# Nanobody variants against a Roseivirga pacifica protein

The target is the Putative MetA-pathway of phenol degradation protein from Roseivirga pacifica.

Target sequence: MRRTYLFIISLCLSSLLLKAQDGPKINTDRPSASESAYLLRKGDFQIETGFLYAEFNEELLGSDNIKIQAITLNSTALRYGVSDKFELKLTQGLNKVRVNYGDGRITSDVQVVPTLIGFKANIVELGESNTQLSFQGMVGGDLFMEDGEFGQADLRLMIDQVIADNFSVGGNVAARVLNGFEDTGFAYSVYGAASLSNAAGLYLEFFGSLFGDDAFLPDSHEIDAGFTYAINPTMQVDAMVGFGLSEFANDFTFGFGFSALIPHK

Starting nanobody, numbered sequentially along the chain: EVQLVESGGGLVQPGGSLRLSCAASGKTYYFTLSSWVRQAPGKGLEWIGRIDFDGFTDYNPSLKSLVTISRDNSKNTLYLQMNSLRAEDTATYYCARLAVNPEFRDYWGQGTTVTVSS

Backbone model:
Amino acid sequence: MRRTYLFIISLCLSSLLLKAQDGPKINTDRPSASESAYLLRKGDFQIETGFLYAEFNEELLGSDNIKIQAITLNSTALRYGVSDKFELKLTQGLNKVRVNYGDGRITSDVQVVPTLIGFKANIVELGESNTQLSFQGMVGGDLFMEDGEFGQADLRLMIDQVIADNFSVGGNVAARVLNGFEDTGFAYSVYGAASLSNAAGLYLEFFGSLFGDDAFLPDSHEIDAGFTYAINPTMQVDAMVGFGLSEFANDFTFGFGFSALIPHK
Amino acid sequence: EVQLVESGGGLVQPGGSLRLSCAASGKTYYFTLSSWVRQAPGKGLEWIGRIDFDGFTDYNPSLKSLVTISRDNSKNTLYLQMNSLRAEDTATYYCARLAVNPEFRDYWGQGTTVTVSS
Repeated sequence: MRRTYLFIISLCLSSLLLKAQDGPKINTDRPSASESAYLLRKGDFQIETGFLYAEFNEELLGSDNIKIQAITLNSTALRYGVSDKFELKLTQGLNKVRVNYGDGRITSDVQVVPTLIGFKANIVELGESNTQLSFQGMVGGDLFMEDGEFGQADLRLMIDQVIADNFSVGGNVAARVLNGFEDTGFAYSVYGAASLSNAAGLYLEFFGSLFGDDAFLPDSHEIDAGFTYAINPTMQVDAMVGFGLSEFANDFTFGFGFSALIPHK
Repeated sequence: EVQLVESGGGLVQPGGSLRLSCAASGKTYYFTLSSWVRQAPGKGLEWIGRIDFDGFTDYNPSLKSLVTISRDNSKNTLYLQMNSLRAEDTATYYCARLAVNPEFRDYWGQGTTVTVSS
């Protein structure tokens, strides 16, 4: 009886993978830390939304068992193709921060994440060189709320290099100004991405942040892996898990999301 | 740039009291968790205590009767009150403050030195 269920589950999973070979797939920025080097086509509109859980053990000397839980209750990106080489983007989020004390006490607060507005522009289009190269600029803060105390900007280069029909490598580098334009730093990512079928994809990613010395902001380095599945050519679900590789990185992350493309006629 | 600047250190007599301050530069700032840490000459870092955004405090049990952490959010300032000081309390005292919005940030000051001596 259990062998019958395992066989049926395996057959169902295989059938799902086979069915997912219909037509061109949606291409998302979610769920990786990397932004995609690929743009929407002219007139396309896309929404990407999701949830992320991250935890970090705060270990000041003599202070074990404090857990900081940074929960993205929702993160949403809206993307609009102005042309095949230029796209507008808006991001908004809602976060919850929990301080979990080892003795069962918990304190928490809910925060609206600052709104970012910006663009993505193609520099090198995928062609004979198998290289896609793009640039993204994002800026914002609490521009839509009282006093812009959380101003930030991100200038980012994104590259994807196709290695084989079902495999690419790529990454991002970014210059960032955060925390009311007070903190400057850099972000990086390097990934490998594989297509399991026309609908299913996997990636493995290393990413991190490097900050200057003027505020004792620590560098962070993380590894994550994720899965994407296109339910149909315009809708995709995703999931990811991640782990810290350095002292001041998130110890553990997981997330899931949903994206929908609304194509132009 | 956000800077944490400790002050109030100096020479104090045994049995005396001292209040250290940690001021954050810049505009209004939300800190999830704030801590005091010290380092005596030739020793490692020792955690003193913390205060969270709700005002809840925890202290190192060995220091609990001697210290009080408080804050003034209108001045963006963290305080450490120390009483009944002894020679072993001679150390450099650091504040560390954590902000989580939109990303995790852990800030440290440069420290202020306290010397307890006759």

All structures and outcomes here come from prediction, and none has been measured.

## CDR3 contacts

Problem 1. In the starting design, the first template, binder Tyr107 hydrogen-bonds to target Asn179 and Asp183 and rests against Leu217. What does Tyr107→Gly do?

Solution. Predicted affinity decreases, and no reliable pose emerges. Lost contacts or glycine's added backbone flexibility could be responsible. The template stays.

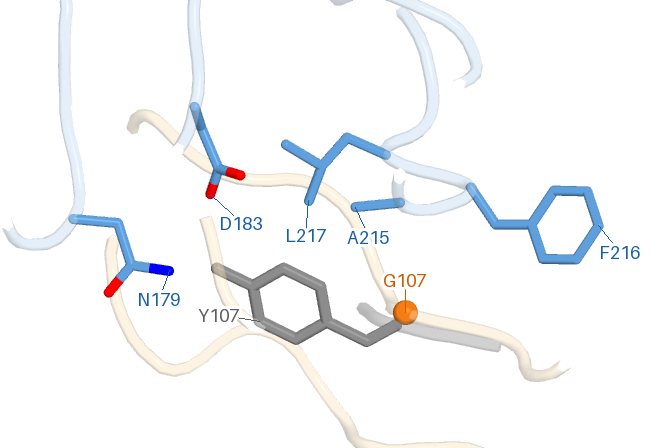
Tyr107→Gly laid onto the template's pose, with the old side chain gray, the new residue orange and target residues, including Asn179, Asp183 and Leu217, blue. The close-ups each come from a single predicted structure, whose polar contacts are dashed; some don't hold up in repeat predictions, and the text doesn't count them.

Problem 2. Binder Glu103 forms a salt bridge with target Arg176, and binder Phe104 touches target Phe56. How do Glu103→Pro and Phe104→Arg fare together?

Solution. The variant is predicted to bind more tightly and becomes the template. Pro103 meets target Leu178, while Arg104 contacts target Phe56 and Phe248 and pairs with Glu58. A stiffer loop or the new charge pair may help, but the trial cannot separate them.

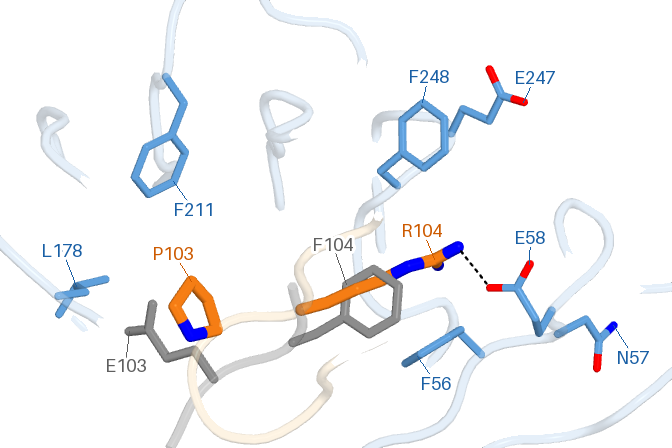
Glu103→Pro and Phe104→Arg with target Phe56, Glu58, Leu178 and Phe248.

Problem 3. Binder Arg104 now engages target Phe56, Glu58 and Phe248. What follows from Arg104→Tyr?

Solution. Predicted affinity decreases sharply, so arginine stays. No trustworthy pose is available to explain why. Tyrosine cannot form the salt bridge, but neither could the earlier phenylalanine; perhaps its hydroxyl-bearing ring fits this loop poorly.

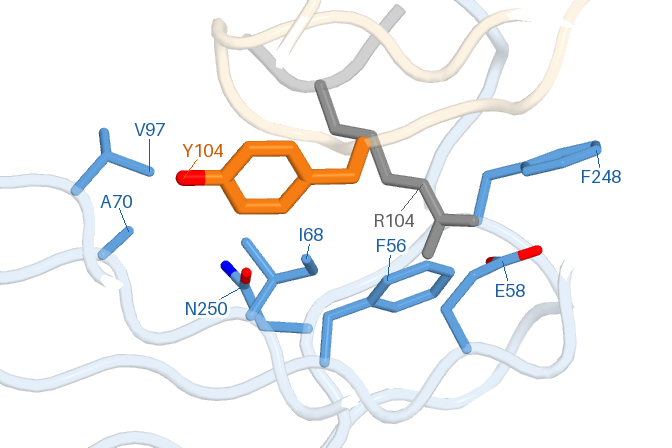
Arg104→Tyr with target Phe56, Glu58 and Phe248.

## CDR1 and CDR2 along the target's strands and loops

Problem 4. Binder Lys27 touches target Glu149 and hydrogen-bonds to the Gly180 backbone, while binder Thr32 grazes target Val97 and Val99. What do Lys27→Phe and Thr32→Pro do?

Solution. The pair is predicted to be neutral and is not kept. Pro32 settles against target Val97, but Phe27 only brushes target Phe150 and Asn179. Gains and losses may cancel.

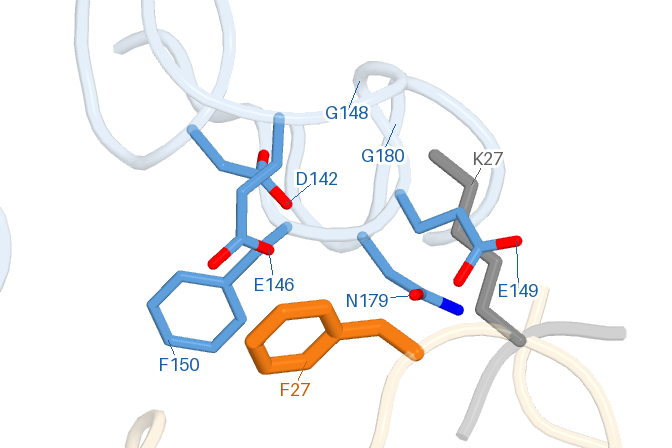
Lys27→Phe with target Glu149, Phe150, Asn179 and Gly180.

Problem 5. Binder Leu33 lies just within reach of target Glu58, Leu61, Ile66, Ile68, Val99 and Tyr101. What is the effect of Leu33→Phe?

Solution. This replacement is predicted to destabilize the complex and is dropped. The ring presses against target Leu60, Ile66, Val99 and Tyr101, but binder Tyr29 loses target Asn179 and binder Tyr30 loses target Asp109. The extra bulk probably displaces the rest of CDR1.

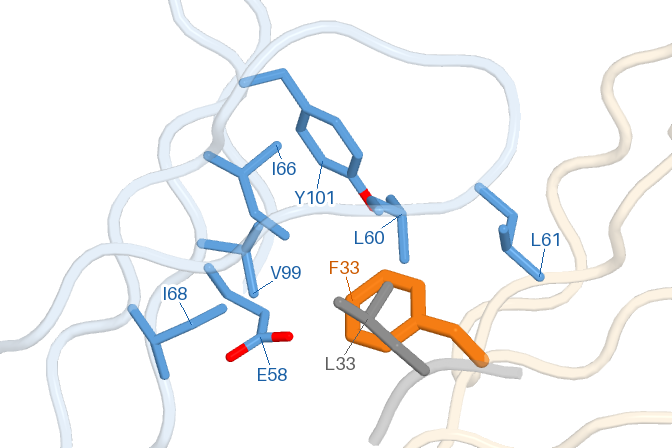
Leu33→Phe with target Leu60, Ile66, Val99 and Tyr101.

Problem 6. Binder Asp52 hydrogen-bonds to target Tyr101 and Thr107, and binder Phe56 lies against target Tyr101 and Arg105. What happens with Asp52→Leu and Phe56→Tyr?

Solution. Predicted affinity is about the same, and the template stays. In a shifted pose, Leu52 contacts target Tyr101 and Arg105, and Tyr56 hydrogen-bonds to that arginine. These contacts may offset the aspartate's lost bonds.

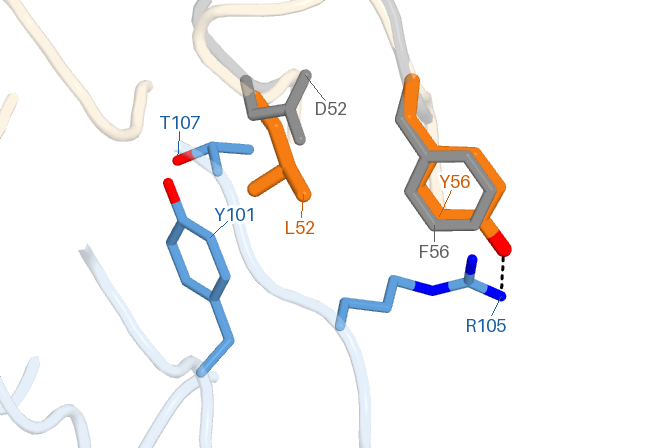
Asp52→Leu and Phe56→Tyr with target Tyr101, Arg105 and Thr107, the old binder laid onto the new pose.

## The patches around target Phe216 and Tyr101

Problem 7. Binder Tyr107 still contacts target Asn179, Asp183 and Leu217. How does Tyr107→Ser compare?

Solution. The replacement is predicted to be neutral and is not adopted. Ser107 touches target Phe216. Tyrosine's ring and hydrogen bonds thus seem dispensable, which suggests that glycine's drawback is flexibility.

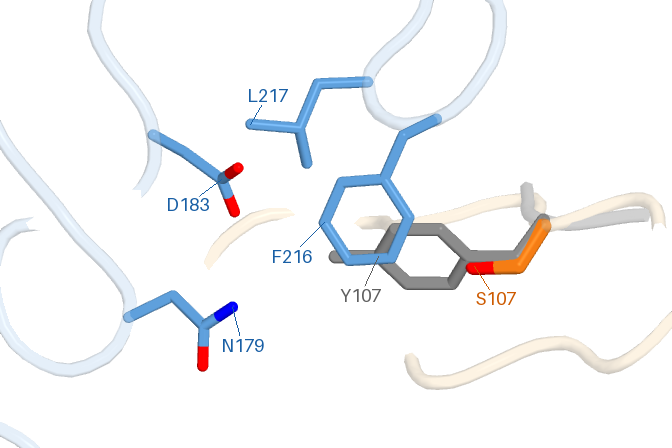
Tyr107→Ser with target Asn179, Asp183, Phe216 and Leu217.

Problem 8. Binder Phe56 sits against target Tyr101 and Arg105. What does Phe56→Leu do alone?

Solution. Predicted affinity increases, giving a new template. Leu56 keeps both partners and adds target Thr107, while binder Phe53 gains target Val97. A smaller, more flexible hydrophobic side chain probably fits this patch more closely.

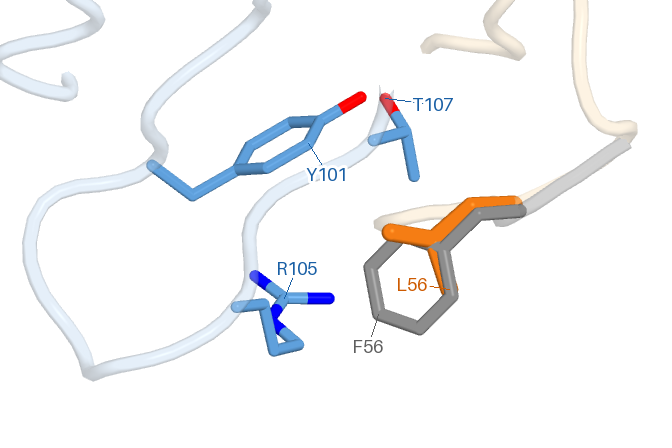
Binder Phe56→Leu with target Tyr101, Arg105 and Thr107.

Problem 9. Binder Thr32 skims target Val97 and Val99, and binder Leu56 contacts target Tyr101, Arg105 and Thr107. What comes of Thr32→Ser with Leu56→Ile?

Solution. The variant is predicted to bind far more weakly and is discarded. The pose moves: Ser32 makes a backbone hydrogen bond to target Tyr101, binder Asp52 loses its bond to that residue, and Ile56 scarcely reaches target Arg105. Isoleucine's branching near the backbone may spoil the fit, though serine could also contribute.

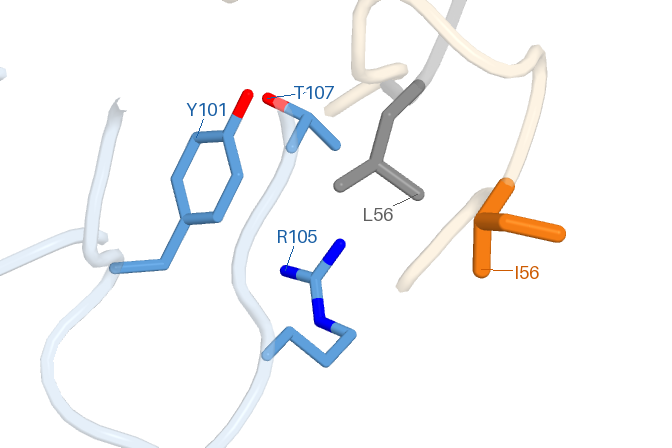
Leu56→Ile with target Tyr101, Arg105 and Thr107.

Problem 10. Binder Tyr29 grazes target Asn179, while binder Ser35 touches target Leu61 and hydrogen-bonds to its backbone. How do Tyr29→Phe and Ser35→Thr fare?

Solution. Together they are predicted to be deleterious, so neither is kept. The binder shifts, with Phe29 on target Phe216 and Thr35 lacking a steady partner. The lost hydrogen bond may matter, as may lost packing against target Ile66 and Ile68.

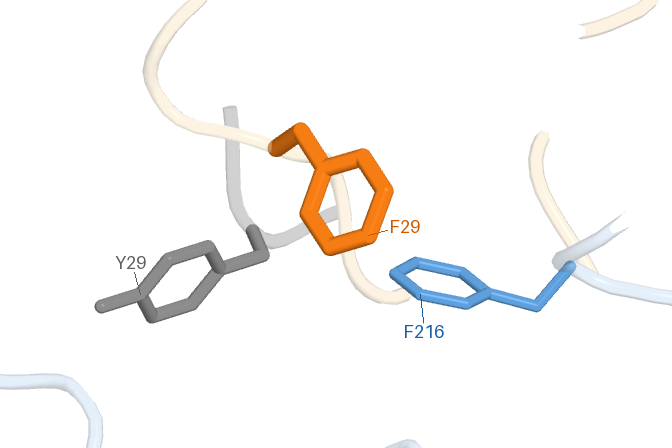
Tyr29→Phe with target Phe216, the old binder laid onto the new pose.

Problem 11. Binder Leu56 meets target Tyr101, Arg105 and Thr107, and binder Pro102 brushes target Leu178. What do Leu56→Trp and Pro102→Ile do?

Solution. Predicted affinity decreases, and the template stays. Trp56 keeps target Tyr101 and Arg105 but loses Thr107, while Ile102 reaches target Asn179. The indole may be too large, or removing proline may loosen CDR3.

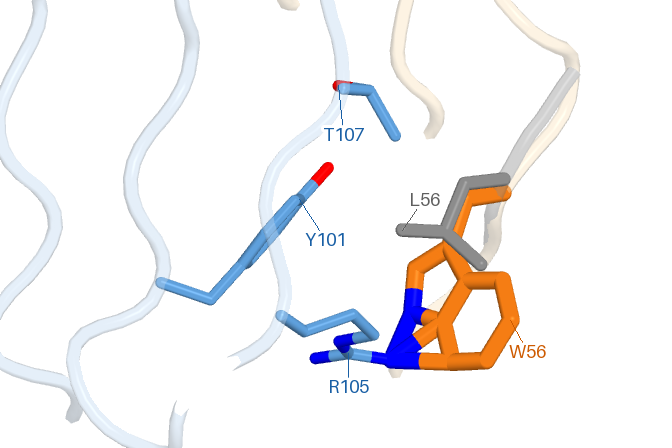
Leu56→Trp with target Tyr101, Arg105 and Thr107.

## The CDR2 and CDR3 sides of the interface

Problem 12. Binder Asp54 touches target Thr107. Binder Arg104 contacts target Phe56 and Phe248, pairs with Glu58 and hydrogen-bonds to the Phe248 backbone. What follows from Asp54→Ala and Arg104→Asn?

Solution. The pair is predicted to stabilize the complex and enters the template. Ala54 still touches target Thr107, while Asn104 keeps target Phe56 and hydrogen-bonds to Asn250. The salt bridge is evidently dispensable. The gain could reflect asparagine's compact fit or the removal of aspartate's charge.

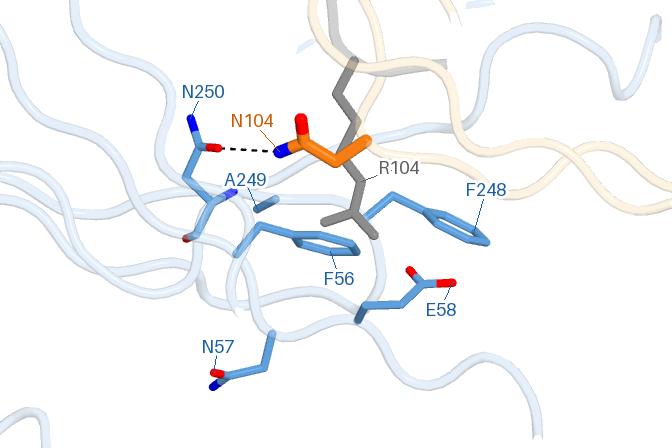
Arg104→Asn with target Phe56, Glu58, Phe248 and Asn250.

Problem 13. Binder Arg50 hydrogen-bonds to target Ser63 and the Gly62 backbone and leans on Ile66. Binder Tyr107 now rests on target Phe216. What happens with Arg50→Ser and Tyr107→Glu?

Solution. The variant is predicted to bind more weakly and is set aside. Ser50 only grazes target Leu60, and Glu107 hardly reaches target Phe216. Serine is probably too short to replace arginine's bonds, though glutamate may share the blame.

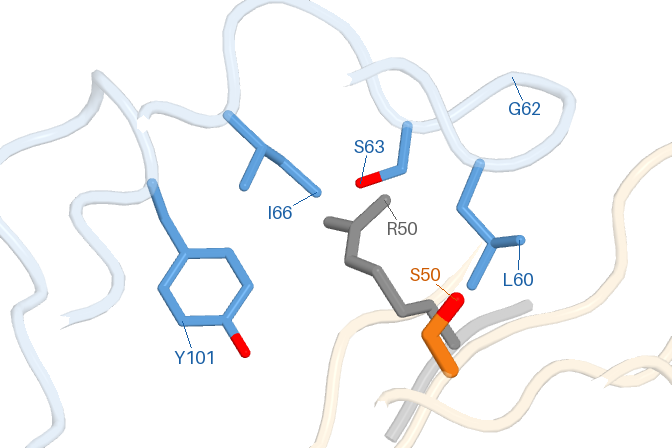
Arg50→Ser with target Leu60, Gly62, Ser63 and Ile66.

Problem 14. Binder Lys27 now touches target Asn179, Gly180 and Glu182, and binder Asn104 engages target Phe56 and Asn250. How do Lys27→Phe and Asn104→Arg fare?

Solution. These replacements are predicted to be deleterious and are dropped. In an altered pose both contact target Phe216, with Arg104 also on target Leu217 and Pro218, away from its earlier partners. Phe27 was tolerated in another pairing, which hints that losing asparagine matters but does not prove it.

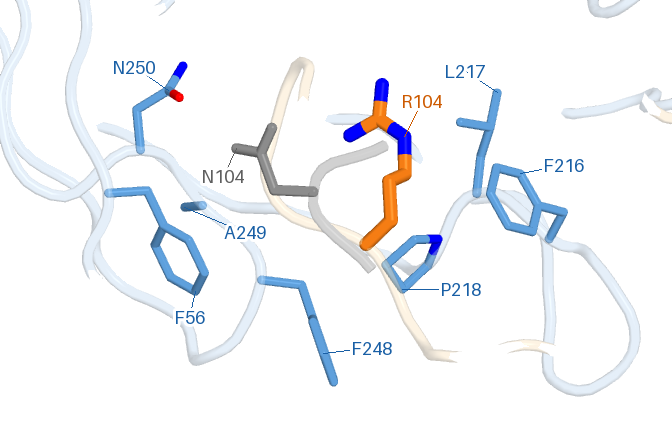
Asn104→Arg with target Phe56, Phe216, Leu217, Pro218 and Asn250.

Problem 15. Binder Asp52 hydrogen-bonds to target Tyr101 and Thr107. What does Asp52→Trp do?

Solution. A large decrease in predicted affinity leaves the template unchanged, and the variant cannot be placed with confidence. Because leucine was tolerated here alongside binder Tyr56, bulk is a likelier cause than lost hydrogen bonds alone.

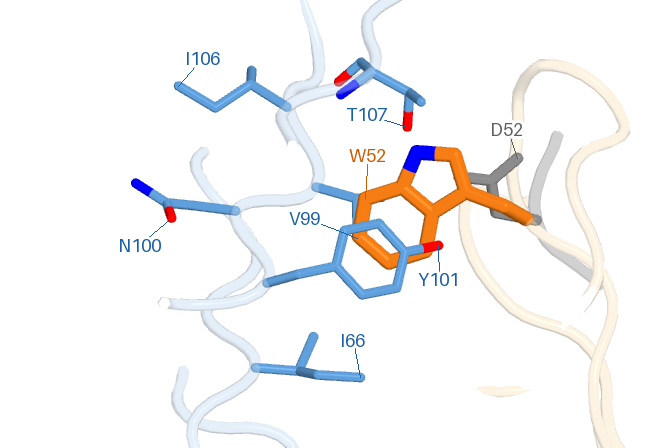
Asp52→Trp laid onto the template's pose, with target Val99, Tyr101 and Thr107.

Problem 16. Binder Asp58 forms a salt bridge with target Arg105, and binder Tyr107 touches target Phe216. What comes of Asp58→Arg with Tyr107→Arg?

Solution. The pair is predicted to destabilize the complex greatly and is rejected. As the pose shifts, Arg58 pairs with target Asp103 but sits near the positive target Arg105. Arg107 keeps target Phe216 and hydrogen-bonds to the Ala215 backbone. Turning attraction into repulsion is a plausible cause, although neither replacement is tested alone.

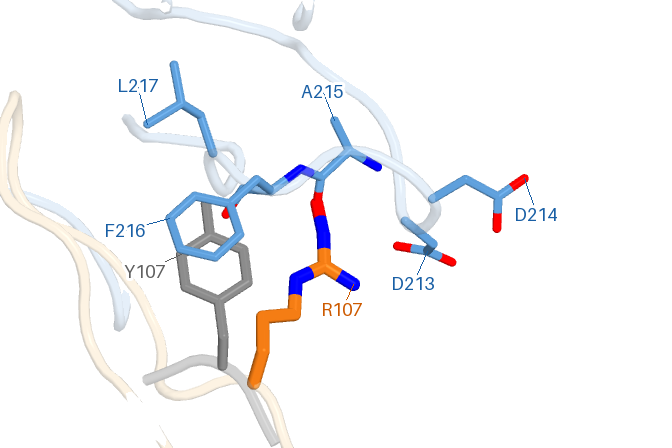
Tyr107→Arg with target Asp214, Ala215 and Phe216.

Problem 17. Binder Tyr29 touches target Asn179 and hydrogen-bonds to Asp183, while binder Arg105 lies against target Phe248. What do Tyr29→Ala and Arg105→Ile do?

Solution. Predicted affinity hardly changes, and the template stays. Ala29 has no steady contact, Ile105 meets target Leu217 and Pro218, and binder Thr28 gains a hydrogen bond to target Asn179. The new contacts may compensate for the old.

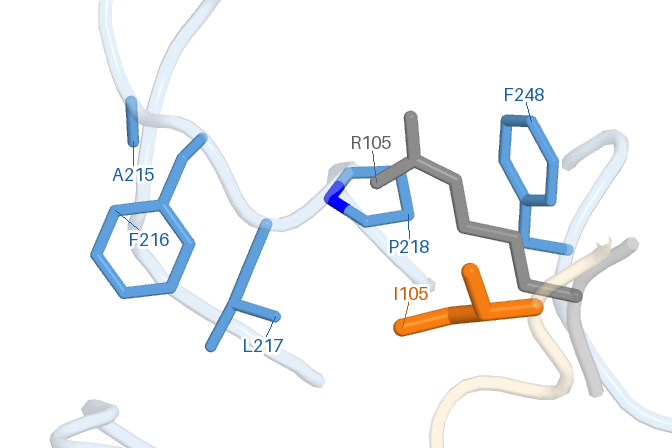
Binder Arg105→Ile with target Leu217, Pro218 and Phe248.

## The whole interface

The best design comes from trial 12 and carries Asp54→Ala, Phe56→Leu, Glu103→Pro and Phe104→Asn. It is predicted to bind far more tightly than the start, with moderate confidence in the modelled interface.

Final sequence: EVQLVESGGGLVQPGGSLRLSCAASGKTYYFTLSSWVRQAPGKGLEWIGRIDFAGLTDYNPSLKSLVTISRDNSKNTLYLQMNSLRAEDTATYYCARLAVNPPNRDYWGQGTTVTVSS

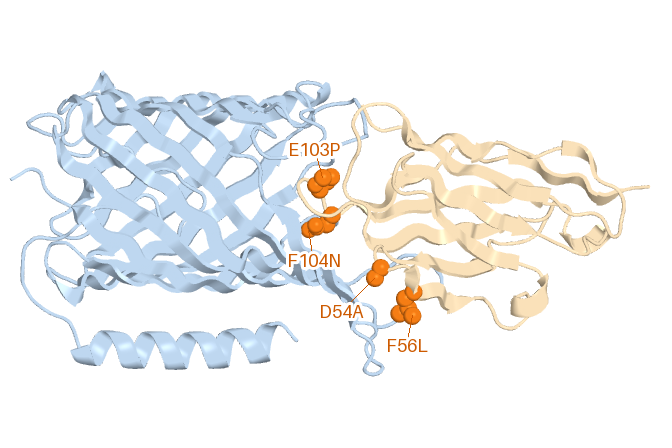
The final complex, with the target pale blue, the binder pale orange and side chains that differ from the start as orange spheres.

Against target Tyr101, Arg105 and Thr107, the predictions favor a CDR2 with a modestly sized residue at 52, an acid at 58 and leucine at 56, the only gain shown by a single replacement. Binder Phe53 covers the neighboring strands, Leu33 fits against target Ile68 and Val99, and binder Arg50 supplies long-reaching hydrogen bonds to target Gly62 and Ser63. In CDR3 they favor Pro103 and a compact polar Asn104 beside target Phe56 and Asn250, though each, like binder Ala54, arrives as part of a pair.

The predictions disfavor phenylalanine at binder position 33, tryptophan at 52, tyrosine at 104 and glycine at 107, where serine is tolerated. Paired trials also caution against isoleucine or tryptophan at 56, a short side chain at 50 and a positive charge at 58.